Interviewer: The target is a DUF1883 domain-containing protein from Clostridium: MKYTYKDNNFKKGDMLSIVVDRKVNIYLMDYINFSRYKSNNSCEYYGGIANSSPYNISIPRTGHWYIVLDLGGDIGILNYSIKVFK

The starting binder is an antibody Fv: VH: EVQLVQSGAEVKKPGESLKISCKGSGYSITDNWLGWVRQMPGKGLEWMGDILPLFSSTTYSEKFKVQVTISADKSISTAYLQWSSLKASDTAMYYCARWSENDGGIFITALEYWGQGTLVTVSS VL: DIVMTQTPLSLSVTPGQPASISCRSSQSLLFLGRNTYLHWYLQKPGQSPQLLIYKVSNRASGVPDRFSGSGSGTDFTLKISRVEAEDVGVYYCSQILNFRLTFGQGTKVEIK

Where do they meet?

Designer: I call the heavy chain HC and the light chain LC, numbering each sequentially. The HC covers target V19 to K23 and much of G47 to Y55, while the LC reaches target Y27, S42 to Y45, and the loop around G72. Both chains touch target K23 and I49. Every structure and outcome here is computed, with no laboratory measurement behind it.

Interviewer: What does HC D50L do?

Designer: It makes a far poorer predicted binder than the start. The aspartate, in CDR-H2, forms a salt bridge with target K23. Leucine offers that lysine no countercharge, which is the likely problem, though the variant cannot be placed reliably on the target.

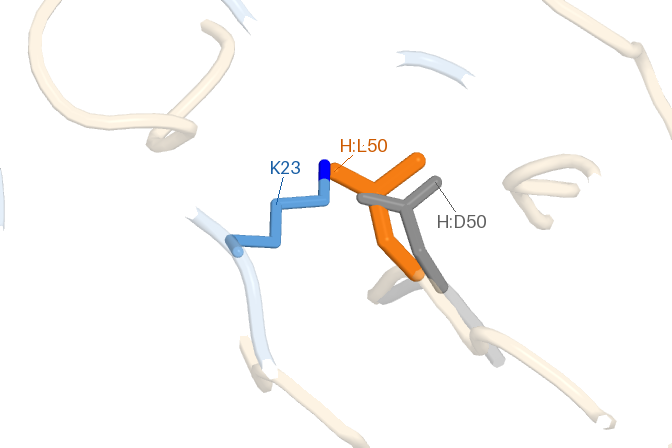
HC D50L laid onto the earlier pose, with the old side chain gray, the new one orange and target K23 blue. Dashes in these pictures mark polar contacts in a single prediction; the description keeps to bonds found in a majority of the models.

Interviewer: And HC W33D, in CDR-H1?

Designer: This variant is expected to be a weaker binder, so the start remains the running best. Tryptophan lies against target R22, K23 and N51. Aspartate keeps the backbone hydrogen bond with N51 and adds a salt bridge to K23, but gives up the packing on R22 and K23. Despite gains elsewhere, charge seems an inadequate substitute for a broad ring against those long side chains.

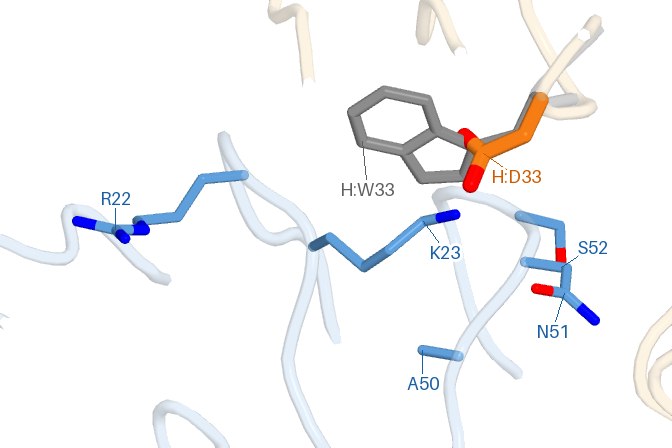
HC W33D beside target R22, K23 and N51.

Interviewer: How does HC F107P fare?

Designer: It is a better predicted binder and becomes the running best. In CDR-H3, phenylalanine touches target G47, G48 and Y55, whereas proline touches just the glycines. The contacts alone don't explain the gain. Proline restricts the backbone, so it may steady a useful loop shape.

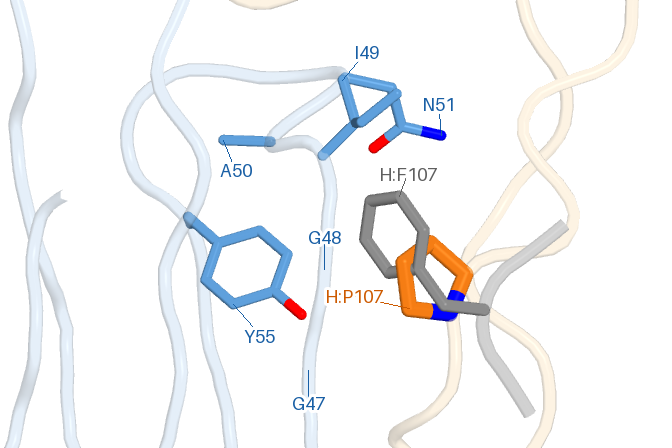
HC F107P with target G47 to N51 and Y55.

Interviewer: With that proline in place, what about LC F99V?

Designer: Expect a much weaker binder; the swap is dropped. This CDR-L3 phenylalanine sits among target K23, V24, N25, I49, L71 and G72. With valine there is no trustworthy pose, plausibly because a short side chain cannot span the separate target segments that the ring reaches.

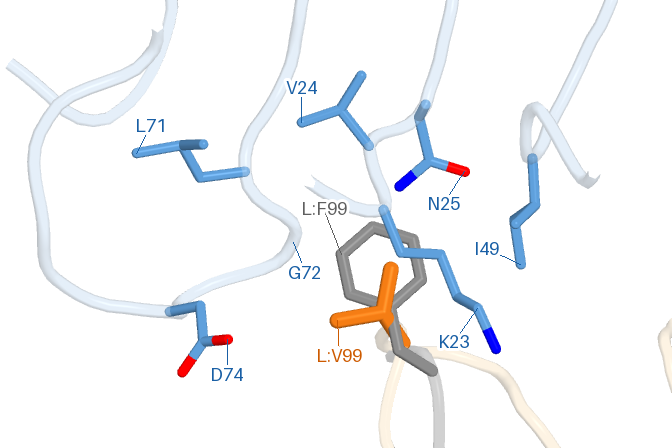
LC F99V amid target K23, V24, N25, I49, L71 and G72.

Interviewer: And the same exchange in CDR-L1, LC F31V?

Designer: That gives a better predicted binder, and it joins HC F107P in the running best. The ring's packing against target Y27 goes, and the backbone at this position now hydrogen-bonds to target Y45. Perhaps the smaller side chain lets the loop settle more comfortably.

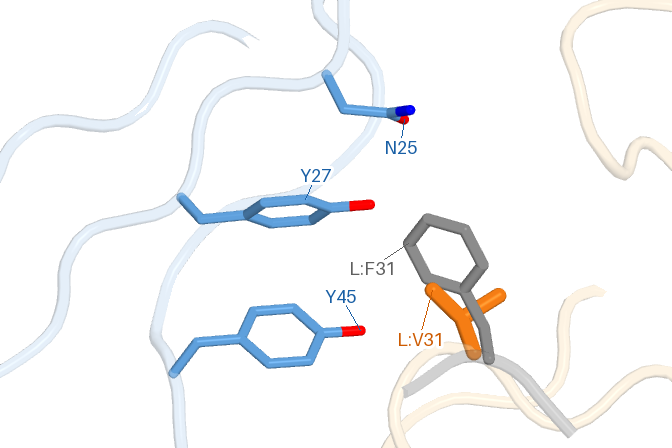
LC F31V near target N25, Y27 and Y45.

Interviewer: What comes of pairing HC G105Y with HC T109D?

Designer: Predicted binding is about unchanged, and neither CDR-H3 swap is kept. Where glycine only grazes the target, tyrosine rests on target Y46 and P60. Aspartate retains threonine's packing on target I49 and adds a hydrogen bond to N51, while HC P107 loses target G48. Gains and losses may cancel, but the separate effects are unknown.

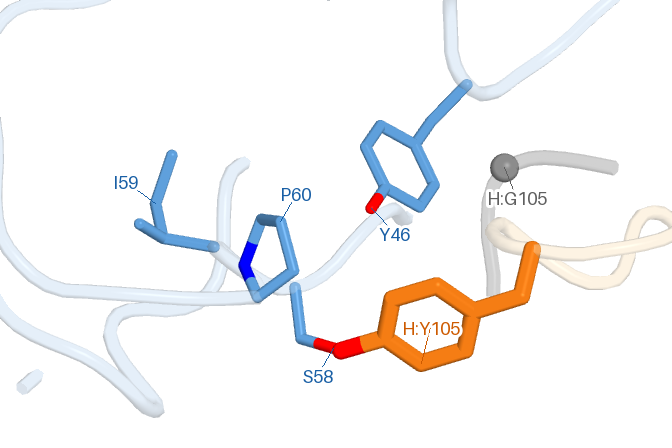
HC G105Y near target Y46 and P60, with the old binder laid onto the new pose.

Interviewer: What about HC F55L?

Designer: It is a far poorer predicted binder than the running best. The CDR-H2 phenylalanine covers target V19, V20 and D21, but leucine reaches only D21. HC D31 and HC L54 also lose their packing on target S53. Being hydrophobic is apparently not enough: the ring's reach to the valines may hold neighboring contacts in place too.

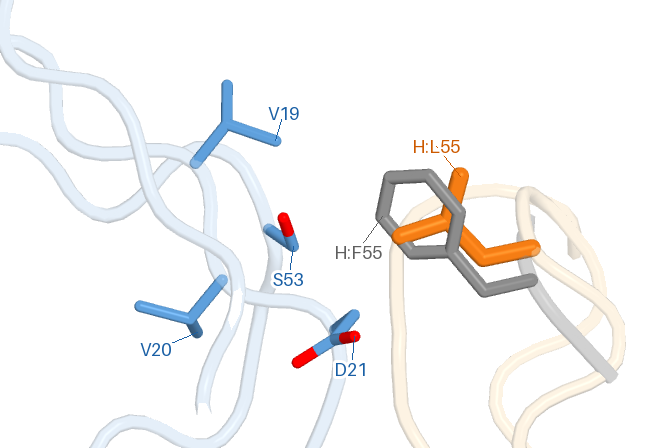
HC F55L with target V19, V20, D21 and S53.

Interviewer: And HC L52S together with LC N98Y?

Designer: The pair is expected to be a much weaker binder. In CDR-H2, leucine leans on target S53, while serine finds no lasting contact, and HC D31 and HC L54 again lose their packing there. LC position 98, in CDR-L3, merely brushes target G72 either way. That points toward the lost leucine, without isolating it.

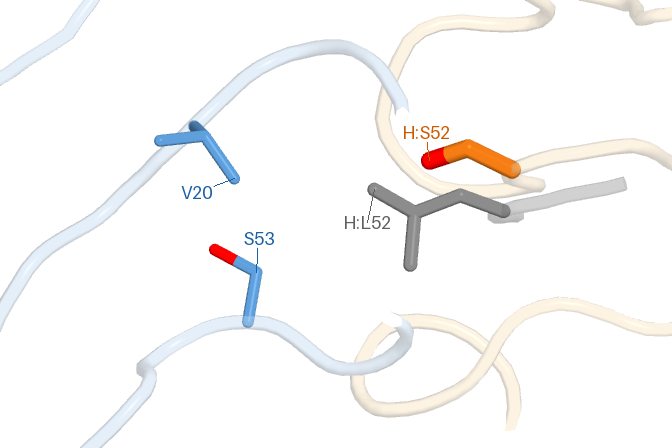
HC L52S beside target V20 and S53.

Interviewer: How about HC L52E with LC Y37T?

Designer: This too is a far poorer predicted binder, and its pose is too uncertain to read. Glutamate puts a charge where leucine meets target S53. Threonine removes a CDR-L1 ring that skims target Y45 and G47 to I49. Either swap, or both, could be responsible.

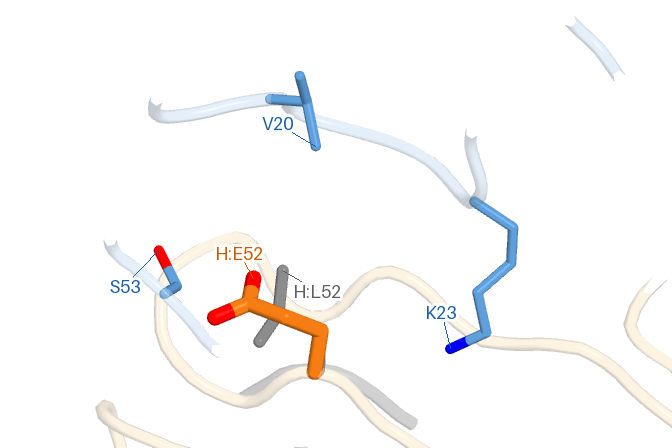
HC L52E near target V20, K23 and S53.

Interviewer: What happens with HC S57K?

Designer: The prediction is a weaker binder. This CDR-H2 serine hydrogen-bonds to the backbone of target D21. Lysine loses that bond and lies against target R22 instead, where the like charges may add a penalty.

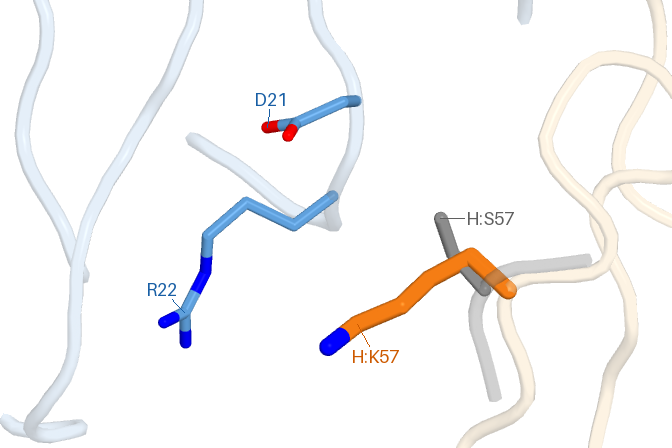
HC S57K alongside target D21 and R22.

Interviewer: And HC S100P, in CDR-H3?

Designer: It is expected to bind about as well as the running best, so serine stays. In this background, either residue makes only glancing contact with target N51. The HC I108 backbone gains a hydrogen bond to N51 and LC Y37 gains packing on target I49, while HC P107 loses target G47. It looks like an even trade.

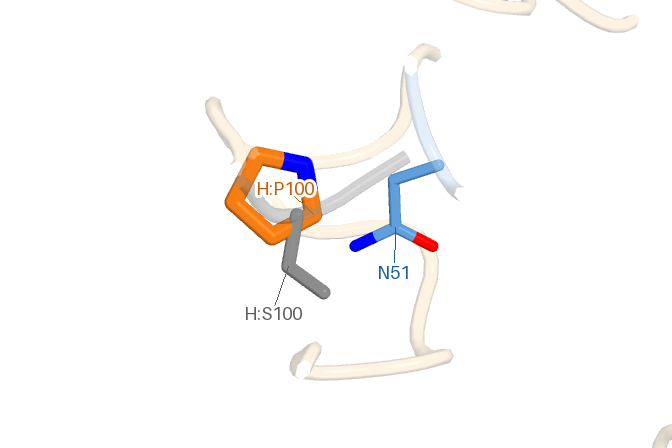
HC S100P next to target N51.

Interviewer: What does HC S57V give?

Designer: A poorer predicted binder. Valine touches target D21 but has no hydroxyl to bond with its backbone. Since a long, charged residue and a small, nonpolar one both fall short, losing serine's hydrogen bond is the likely common cause.

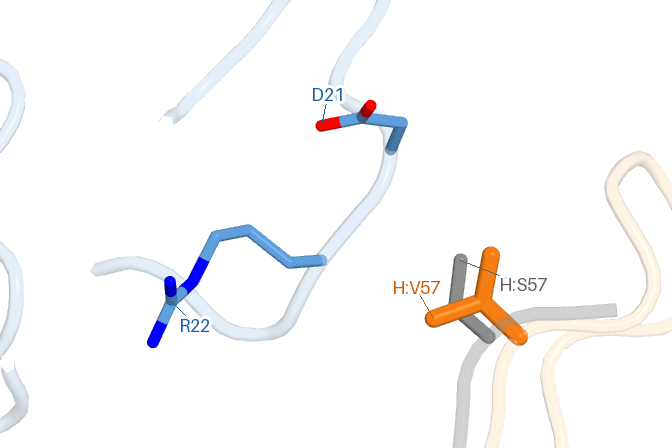
HC S57V with target D21 and R22.

Interviewer: And HC N32Q?

Designer: Predicted binding stays much the same, and the swap is not carried forward. Both amides sit in CDR-H1 at the fringe of target N51 and S52. A hydrogen bond appears between the HC G105 backbone and target Y55, with no clear benefit.

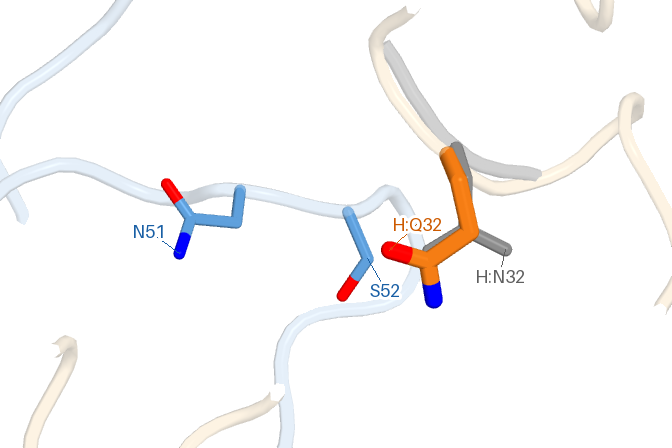
HC N32Q near target N51 and S52.

Interviewer: What about HC W99Y combined with LC N35D?

Designer: That variant is expected to be a stronger binder, and both swaps enter the running best. In CDR-H3, tryptophan presses on target N51, whereas tyrosine only skirts N51 and K23. In CDR-L1, aspartate keeps asparagine's hydrogen bond to target Y45 and also packs against it.

Nearby, HC N102 trades packing on target Y55 for a hydrogen bond to N51, and the HC G105 backbone bonds to Y55. Target I49 gains HC P107 as a partner and loses LC I96. The smaller ring may let CDR-H3 resettle, but neither swap can take the credit alone.

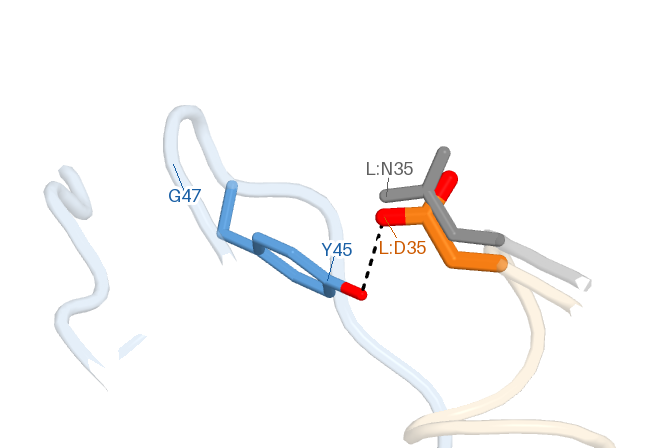
LC N35D beside target Y45 and G47.

Interviewer: From there, how do HC T109D and LC Y37Q do together?

Designer: They make a far poorer predicted binder. In the running best, both the threonine and the tyrosine pack against target I49 and hydrogen-bond to its backbone. Aspartate keeps only the packing, and glutamine makes no stable contact. The bonds from HC N102 and HC G105 disappear too. HC T109D is tolerated alongside HC G105Y, which casts suspicion on losing the LC tyrosine, although the backgrounds differ.

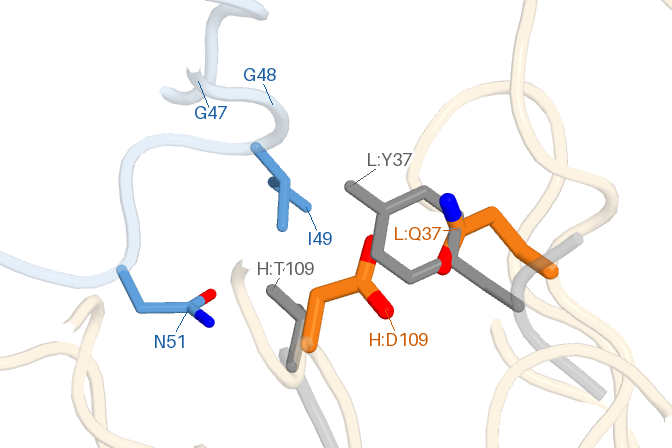
HC T109D and LC Y37Q with target G47, G48, I49 and N51.

Interviewer: And HC D50N with LC L32V?

Designer: A much weaker binder is expected, with no dependable pose. Asparagine resembles aspartate but lacks the charge for the salt bridge to target K23. Valine shortens a CDR-L1 leucine that nestles among target Y27, Y37, C43 and Y45. The result fits the need for charge suggested by HC D50L, but lost packing could matter as well.

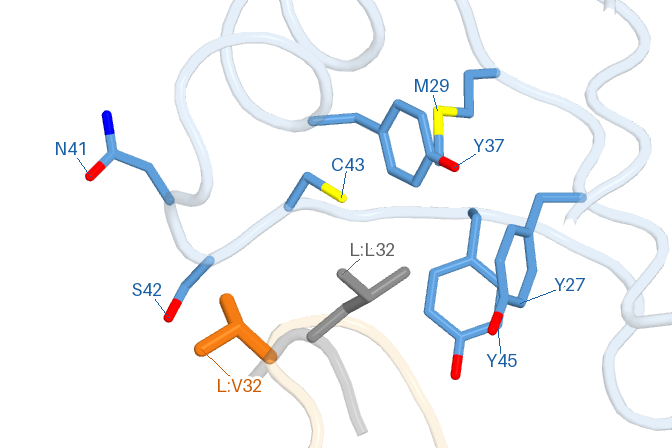
LC L32V laid onto the earlier pose, among target Y27, Y37, C43 and Y45.

Interviewer: Which variant ranks highest overall?

Designer: The one carrying HC W99Y, HC F107P, LC F31V and LC N35D, a far better predicted binder than the start: VH: EVQLVQSGAEVKKPGESLKISCKGSGYSITDNWLGWVRQMPGKGLEWMGDILPLFSSTTYSEKFKVQVTISADKSISTAYLQWSSLKASDTAMYYCARYSENDGGIPITALEYWGQGTLVTVSS VL: DIVMTQTPLSLSVTPGQPASISCRSSQSLLVLGRDTYLHWYLQKPGQSPQLLIYKVSNRASGVPDRFSGSGSGTDFTLKISRVEAEDVGVYYCSQILNFRLTFGQGTKVEIK

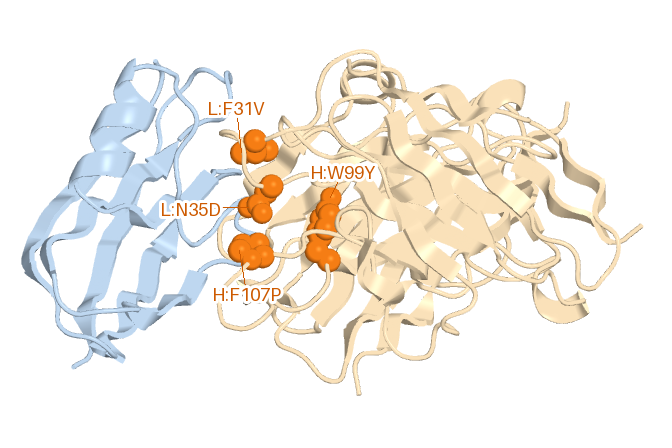
The final complex, with the target pale blue, the binder pale orange and side chains that differ from the start as orange spheres.

Interviewer: So what does this target want from a binder?

Designer: The predictions favor a negative charge at HC 50 facing target K23, with large aromatics around it: HC W33 against target R22 and N51, HC F55 over target V19 and V20, and LC F99 among target V24, I49 and L71. They favor a small hydrogen-bonding residue at HC 57, and proline at HC 107 and valine at LC 31 over phenylalanine.

On the less certain evidence of paired swaps, they prefer leucines at HC 52 and LC 32, tyrosine at HC 99 with aspartate at LC 35, and the hydroxyl-bearing HC T109 and LC Y37 at the backbone of target I49. They argue against neutralizing HC D50, shrinking the rings at HC 33, HC 55 or LC 99, and trading the hydrogen bond of HC S57 for bulk.